# Redesigning an antibody Fv against an ANTAR domain protein

The antibody covered a mostly helical surface of an ANTAR domain-containing protein from Streptomyces. At its center, a short, largely nonpolar loop led into a helix bearing both charged and hydrophobic side chains. All structures and binding effects described here were computed, and none was measured.

Target sequence: MTQHGHERPDGATGSDEEVAEEVAELKEEVAQLQQAVQSHAIVDQAIGLLVGLGQITPAEAWDALREVSMNTNTKLREVAETLIDWGCSGVLPGDIRAELEHRLMQQRRNSQCADVEPPTG

Starting design: VH: QVHLVQSGAEVKKPGASVKVSCKASGYTFTDYYIHWVRQAPGQRLEWMGWINPEKGNKRYSQKFQDRVTITRDTSASTAYMELSSLRSEDTAVYYCALNEDNPKNYALGIWGQGTMVTVSS VL: DIVMTQSPDSLAVSLGERATINCKSSQNLLALLFAQNVLAWYQQKPGQPPKLLFYWASTRASGVPDRFSGSGSGTDFTLTISSLQAEDVAVYYCHQNYGLSQTFGGGTKVEIK

Backbone model:
């Protein structure tokens, strides 16, 4: 395993490259996990927005986002980002607005939060 | 200034297809959904569908979904509507339209000049 | 589909008099996310494309004269011309974009009496 002819201090060239490859694989895995955590955080922010606006539970907000994602053929993270951006800009694509309004109205009729008045300005 | 310029009038026989073009200018083509609306002589306006030029996703009116195909060419800033299996009742003016303040008010503020399609034997 | 019903089908009004056009939807058009009714009004003259008059039921589009007003909410909407002018002779349409599909009313033809 170790060859002195490679002039490397800890001996085996194959051992050094195996460690370097393992480190690269772990770094890639960490980056993928960090991106997944970010995606969940964005979706959770959109859920919180819908809970506040829709007088619905977090589970109902999740279901609404999932249905909008499916019915608009838009990734869940992208739907969530669009809603967060709408909160700042007031801009919401018509297909996302219509699907979301449809789902929210159905869920508000059945929600336990429907007995509590929504936060208002 | 935002403009929608449509292709010229068409005369077709029953069973044929027609493809109407709608060239957009004066704005970023991918920012706004393009809608297609038709009007038979003396009749109400009928919404046929829309396309999101950015993603290419679309929604068709249930009435037309078996016969209509809406497409776009982003490099040409042009949307297309193709209606197949033409019948005499498809004689109408076909409009493209967009929401110039997309997507804040969901109304159709900019209209093409219209394309007369006549279906006769 | 959300059915849009306009009344009357035609309306003859003397110059300077009030014209009232009604539109009723089969469903509530109030968008929760915007606290606004997704209802628009259009004017169409012969040989021309429609011209947007109002969106959000009562918000005036650019260049629309003050004599026009839009009102109503939920399922019942009204377009009013307070003092009819000769150039107001047209067909008027309501339009909903609340639902997954869009629909127009049958139109109201406004003529001079």
């Amino acid at each position: 395993m170790t060859q002195h002819g490679h002039e490397r201090p800890d001996g085996a060239t194959g051992s050094d490259e195996e460690v370097a490859e393992e480190v690269a694989e772990l770094k890639e895995e960490v980056a993928q996990l960090q991106q997944a955590v970010q995606s969940h955080a964005i979706v959770d922010q959109a859920i919180g927005l819908l809970v506040g606006l829709g007088q619905i539970t977090p589970a109902e907000a999740w279901d609404a986002l999932r249905e909008v994602s499916m019915n608009t053929n838009t990734k869940l993270r992208e739907v969530a980002e669009t809603l967060i951006d709408w909160g700042c800009s007031g801009v919401l694509p018509g297909d996302i607005r219509a699907e979301l309004e449809h789902r929210l109205m159905q869920q508000r009729r059945n929600s336990q939060c429907a007995d509590v008045e929504p936060p208002t300005g | 200034q935002v403009h929608l310029v449509q292709s010229g009038a068409e005369v077709k026989k029953p069973g044929a297809s027609v493809k109407v073009s709608c060239k957009a200018s004066g704005y970023t083509f991918t920012d706004y959904y393009i809608h297609w609306v038709r009007q038979a002589p003396g009749q109400r306006l009928e919404w046929m569908g829309w396309i999101n030029p950015e993603k290419g996703n679309k929604r068709y009116s249930q009435k037309f979904q078996d016969r209509v195909t809406i497409t776009r060419d982003t490099s040409a800033s042009t949307a297309y509507m193709e209606l197949s299996s033409l019948r005499s009742e498809d004689t109408a003016v076909y409009y493209c339209a967009l929401n110039e303040d997309n997507p804040k008010n969901y109304a159709l503020g900019i209209w093409g000049q219209g394309t007369m399609v006549t279906v006769s034997s | 589909d959300i059915v849009m019903t306009q009344s009357p089908d035609s309306l003859a009004v003397s110059l300077g008099e009030r014209a009232t056009i009604n539109c009723k939807s089969s469903q509530n058009l109030l968008a929760l996310l915007f606290a606004q009714n997704v209802l628009a009004w259009y004017q169409q003259k012969p040989g021309q494309p429609p011209k947007l008059l109002f969106y959000w039921a009562s918000t005036r589009a650019s260049g629309v004269p003050d004599r026009f007003s839009g009102s109503g909410s939920g399922t019942d909407f009204t377009l009013t011309i307070s003092s009819l002018q000769a150039e107001d002779v047209a067909v008027y349409y309501c339009h909903q974009n609340y639902g997954l599909s869009q629909t127009f009313g049958g139109g109201t033809k406004v003529e001079i009496k």

Residues are numbered sequentially along each chain, and binder residues are marked VH or VL. In the starting model, CDR-H3 lay against the target loop at V91 to P93, while CDR-H1 and CDR-H2 met the target's acidic E78, D95 and E99. VL covered target W86 and the helix from R97 onward.

## Round 1: VL N97A

Computed against the starting design, VL N97A was flat for binding. This CDR-L3 asparagine hydrogen-bonded to target R97 through its backbone, and alanine did the same. The side-chain amide therefore appeared dispensable, but the starting design remained the running best.

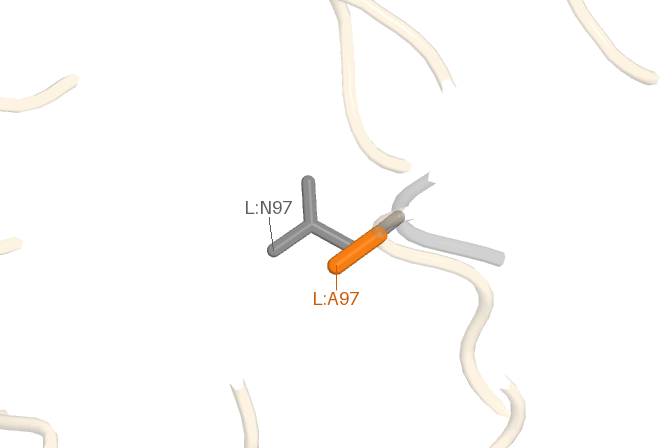
VL N97A, with the old side chain gray and the new one orange; target residues, blue in these close-ups, are here too distant to be drawn. These views use one predicted model apiece and draw its polar contacts as dashes; some don't hold up in repeat predictions, and the text doesn't count them.

## Round 2: VH Y106F

VH Y106F was predicted to underperform the running best by a wide margin and was discarded. The CDR-H3 tyrosine had rested against target G94 and R97 and hydrogen-bonded to the backbone of target L92. With phenylalanine, which keeps the ring but lacks the hydroxyl, the complex could not be modelled reliably. The hydroxyl probably served as an anchor.

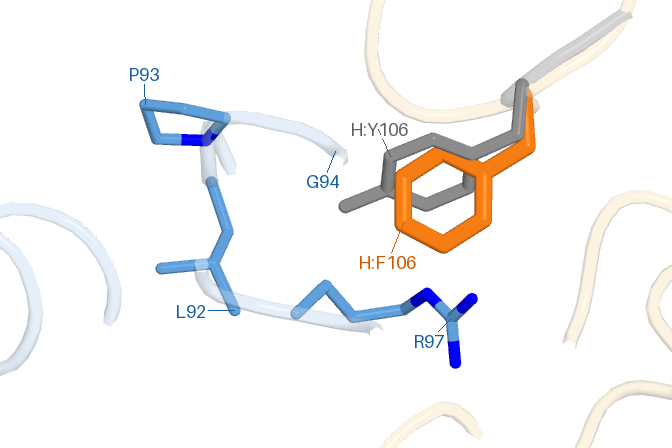
VH Y106F laid onto the earlier design's pose, beside target L92, P93, G94 and R97.

## Round 3: VL L32I

With VL L32I, predicted binding held steady, and the running best stayed as it was. In CDR-L1, isoleucine kept the backbone hydrogen bond to target E101 and exchanged contact with target R108 for packing against E101 and L104. Contacts added elsewhere, with target G94 and R97, brought no net benefit. Either aliphatic isomer seemed to fit.

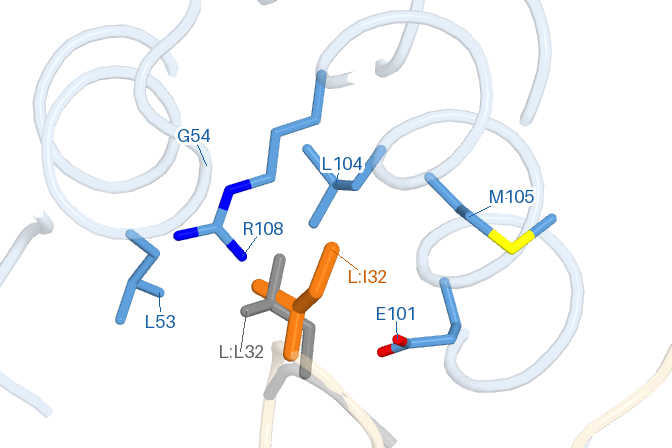
VL L32I among target L53, E101, L104, M105 and R108.

## Round 4: VH P103S

VH P103S likely favored complex formation, according to the prediction, and gave the new running best. The CDR-H3 proline had lain against target V91, L92 and P93. Serine traded that packing for a hydrogen bond between its backbone and that of target L92, while VL L32 lost contact with target R108. Unlike proline, serine has a backbone NH and considerable conformational freedom, which may have helped the two loops settle together.

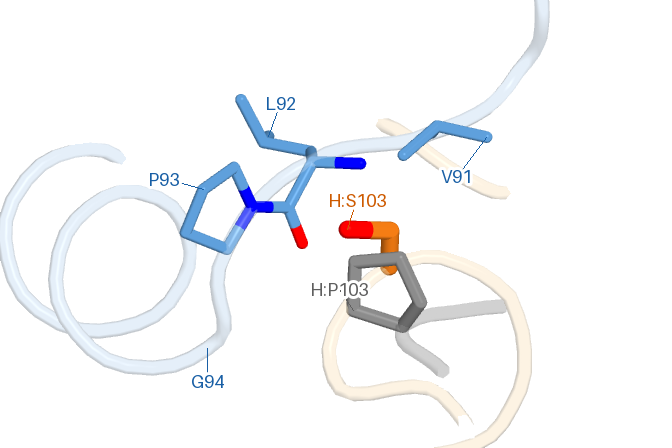
VH P103S beside target V91, L92, P93 and G94.

## Round 5: VL L100I

Carrying VL L100I, the Fv was predicted to be a weaker binder than the running best, so leucine stayed. This CDR-L3 leucine touched target A98 and E99, whereas isoleucine reached only E99. VL L33 gained contact with target L104, but the backbone bond of VH S103 disappeared. Branching closer to the backbone may have fitted this part of the helix less well.

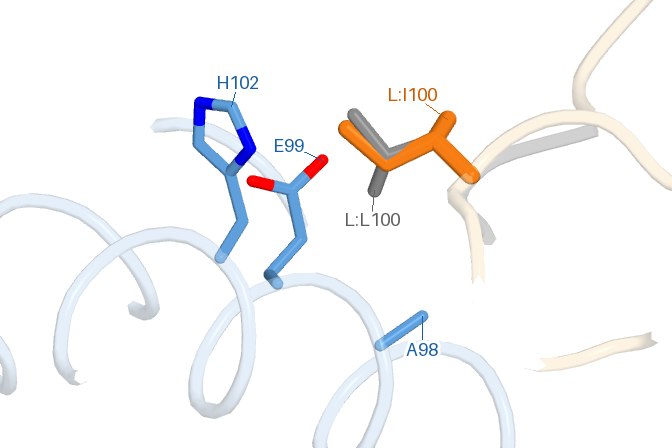
VL L100I beside target A98, E99 and H102.

## Round 6: VL N97Y

Following VL N97Y, the complex showed severely impaired binding in the calculation, and the replacement was dropped. Asparagine had made a backbone hydrogen bond to target R97, but tyrosine yielded no trustworthy arrangement of the partners. Since alanine had been tolerated, the likely difficulty was the bulk of the ring, which may have distorted CDR-L3.

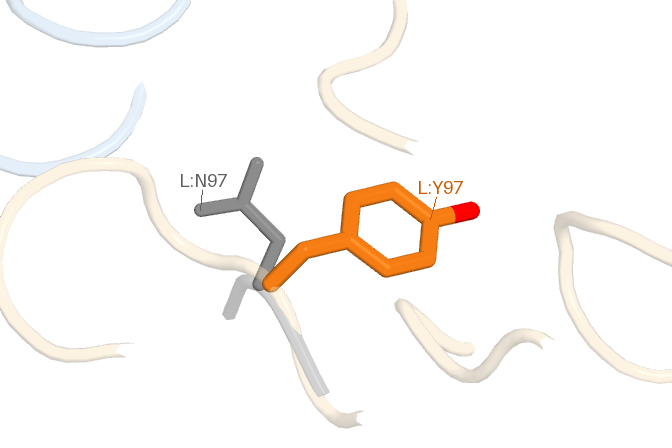
VL N97Y laid onto the earlier design's pose, with no target residue near enough to draw.

## Round 7: VL L32Y

Computed against the running best, VL L32Y was negative for binding and was not kept. Tyrosine preserved leucine's backbone bond to target E101, added a hydrogen bond to the backbone of target L53, and touched target L53, G54, R108 and P118. These richer contacts did not explain the decline, although accommodating a large ring may have carried its own cost.

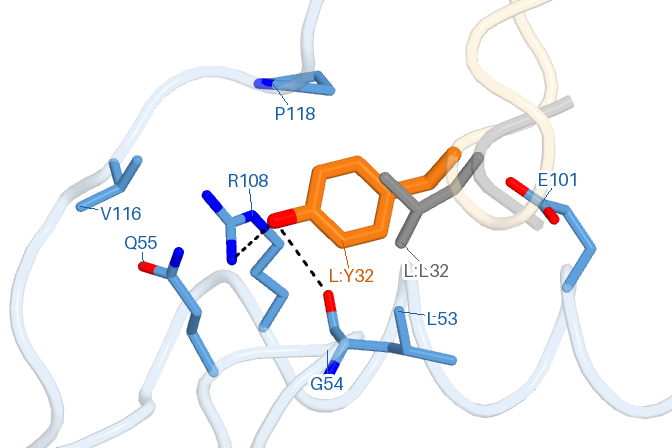
VL L32Y among target L53, G54, E101, R108 and P118.

## Round 8: VL L32E

VL L32E fell far short of the running best in predicted binding and was set aside. Where leucine's backbone had bonded to target E101, the glutamate variant could not be placed with confidence. A carboxylate might have been repelled by E101 and poorly solvated near target L53 and L104. Together, the replacements here suggested a preference for a medium-sized aliphatic side chain.

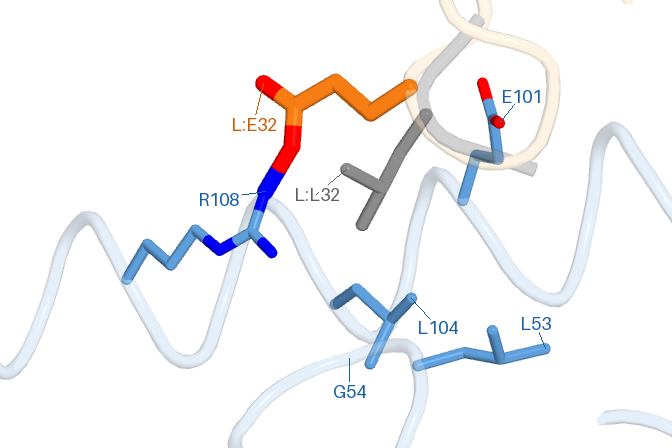
VL L32E among target L53, G54, E101, L104 and R108.

## Round 9: VL Q102Y

With VL Q102Y, predicted binding deteriorated, and the running best was retained. Neither residue made steady contact with the target from this CDR-L3 position. Elsewhere, VH K104 lost its packing against target V91, while CDR-L1 gained contacts with target E101 and R108. The effect was presumably indirect, and the contacts left its cause unclear.

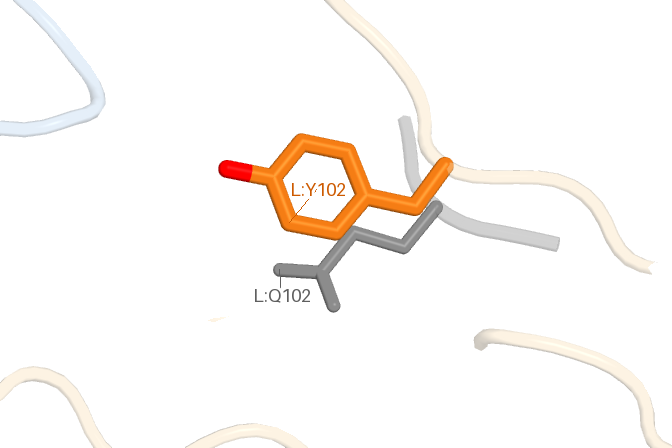
VL Q102Y, with no target residue near enough to draw.

## Round 10: VH K104R

VH K104R likely left complex formation about unchanged, as modelled, and was not carried forward. Both long, basic side chains lay against target V91 from CDR-H3. Arginine also hydrogen-bonded to the backbone of target S89, but such a bond may do little more than replace one to water.

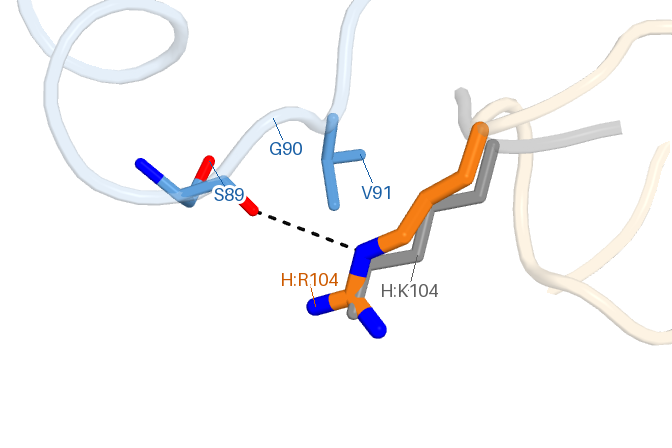
VH K104R beside target S89, G90 and V91.

## Round 11: VH K104P

Carrying VH K104P, the Fv was expected to bind more weakly than the running best, so lysine stayed. Proline touched target G90 instead of V91, and neighboring VH S103 lost its backbone bond to target L92, although VL L32 gained contact with target M105. Proline probably lacked the reach shared by lysine and arginine, and it may also have constrained the loop.

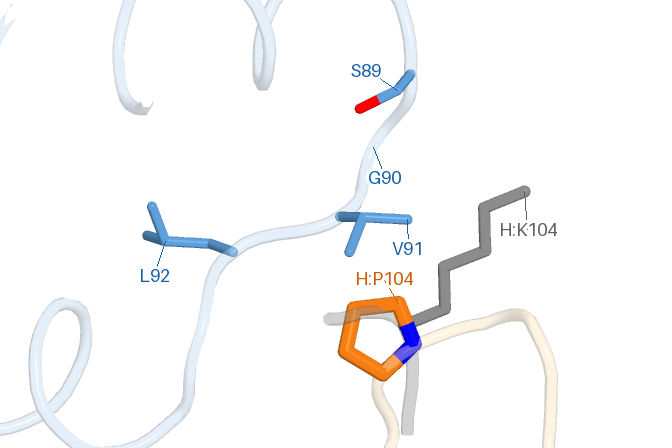
VH K104P beside target S89, G90, V91 and L92.

## Round 12: VH D101K

Following VH D101K, the complex showed improved predicted binding, and the variant became the running best. The CDR-H3 aspartate had made no steady target contact, and lysine only grazed target L92, P93 and G94. However, VH Y33 in CDR-H1 now packed against target G94 and hydrogen-bonded to the backbones of G94 and D95. Reversing the charge may have suited this acidic region and allowed a closer fit. The backbone bond of VH S103 was lost, so it was evidently not essential.

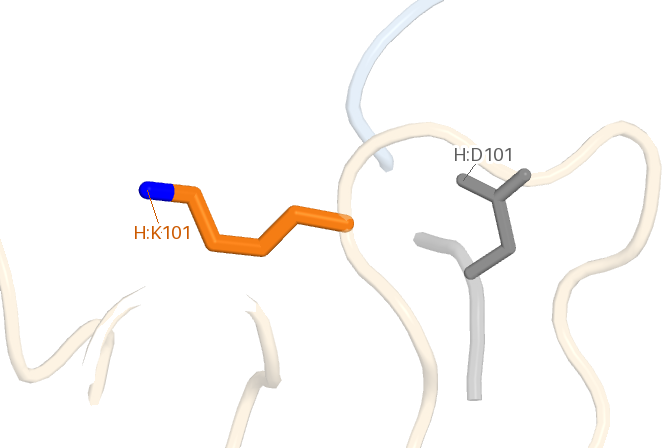
VH D101K, with the old binder laid onto the new pose and no target residue near enough to draw.

## Round 13: VH N99Q and VL Y98L

Computed together, VH N99Q and VL Y98L were positive for binding, and both entered the running best. In CDR-H3, glutamine brushed target G94, where asparagine had made no steady contact. In CDR-L3, leucine kept tyrosine's backbone bond to target R97 and its contact with E101, and also reached target M105. Nearby, VL L32 gained packing against target M105 and R108, and VL L33 against target R97. Better nonpolar packing along the helix was a plausible cause, but neither replacement was tested alone.

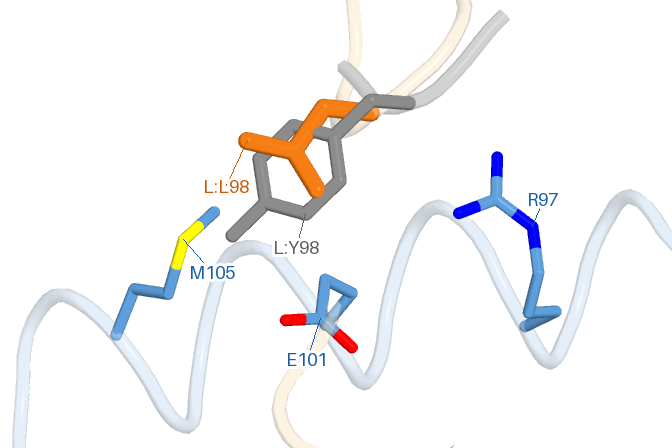
VL Y98L beside target R97, E101 and M105.

## Round 14: VH G56L and VH Y106R

The pair VH G56L and VH Y106R was predicted to underperform the running best greatly and was discarded. The CDR-H2 glycine had lightly touched target N73, while the tyrosine had bonded to target L92 and lain against G94 and R97. No reliable model of the new complex emerged. Losing the tyrosine hydroxyl and placing a positive charge near target R97 could have been responsible, as could crowding by leucine; the effects could not be separated.

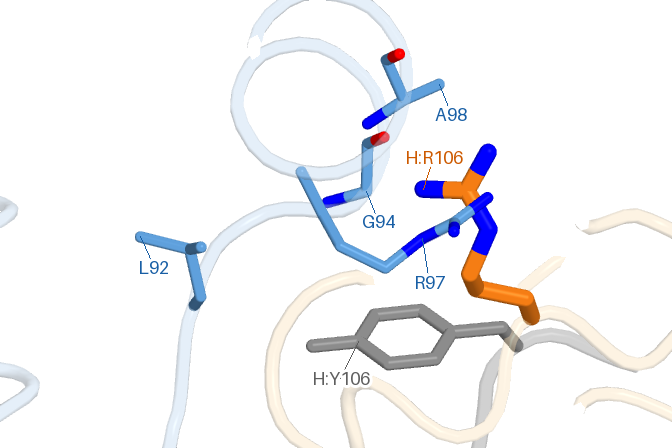
VH Y106R laid onto the earlier design's pose, beside target L92, G94, R97 and A98.

## The final design: VH N99Q, D101K and P103S with VL Y98L

The best design overall came from round 13. Its predicted binding was far better than that of the starting design, and its interface was modelled with confidence.

Final design: VH: QVHLVQSGAEVKKPGASVKVSCKASGYTFTDYYIHWVRQAPGQRLEWMGWINPEKGNKRYSQKFQDRVTITRDTSASTAYMELSSLRSEDTAVYYCALQEKNSKNYALGIWGQGTMVTVSS VL: DIVMTQSPDSLAVSLGERATINCKSSQNLLALLFAQNVLAWYQQKPGQPPKLLFYWASTRASGVPDRFSGSGSGTDFTLTISSLQAEDVAVYYCHQNLGLSQTFGGGTKVEIK

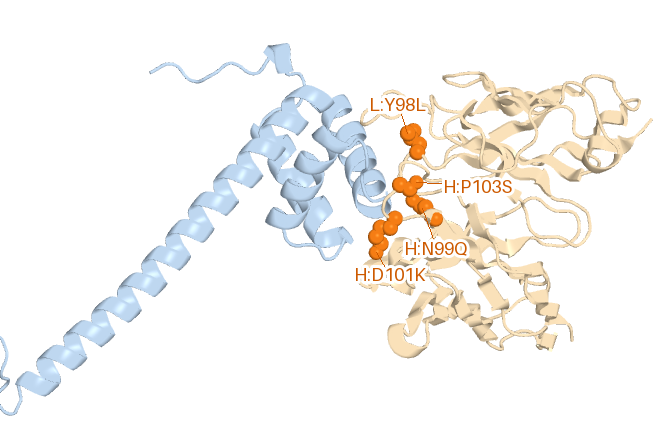
The whole final complex, with the target pale blue, the binder pale orange and the side chains that differ from the start as orange spheres.

## What this target wants from a binder

The predictions favored polar recognition by VH, anchored by tyrosines. VH Y106 bonded to the backbone of target L92, and VH Y33 to target G94 and D95. VH W50, N52 and N57 also surrounded target D95, while VH K55 and R59 formed salt bridges with target E78 and E99, respectively. Of these binder positions, only VH Y106 was tested by replacement. Elsewhere in CDR-H3, the models preferred lysine to aspartate at VH 101, serine to proline at VH 103, and a long side chain at VH 104 against target V91.

From VL, the predictions favored nonpolar packing supported by backbone hydrogen bonds to target R97 and E101. VL L33 and F34 covered target W86, and leucines at VL 32, 98 and 100 lined the helix, with VL L98 supported only in combination with VH Q99. Asparagine or alanine sufficed at VL 97.

The predictions argued against removing the VH Y106 hydroxyl, placing proline at VH 104, introducing tyrosine at VL 32, 97 or 102, and using glutamate at VL 32 or isoleucine at VL 100. Suitable shape and charge appeared to matter more than simply adding contacts.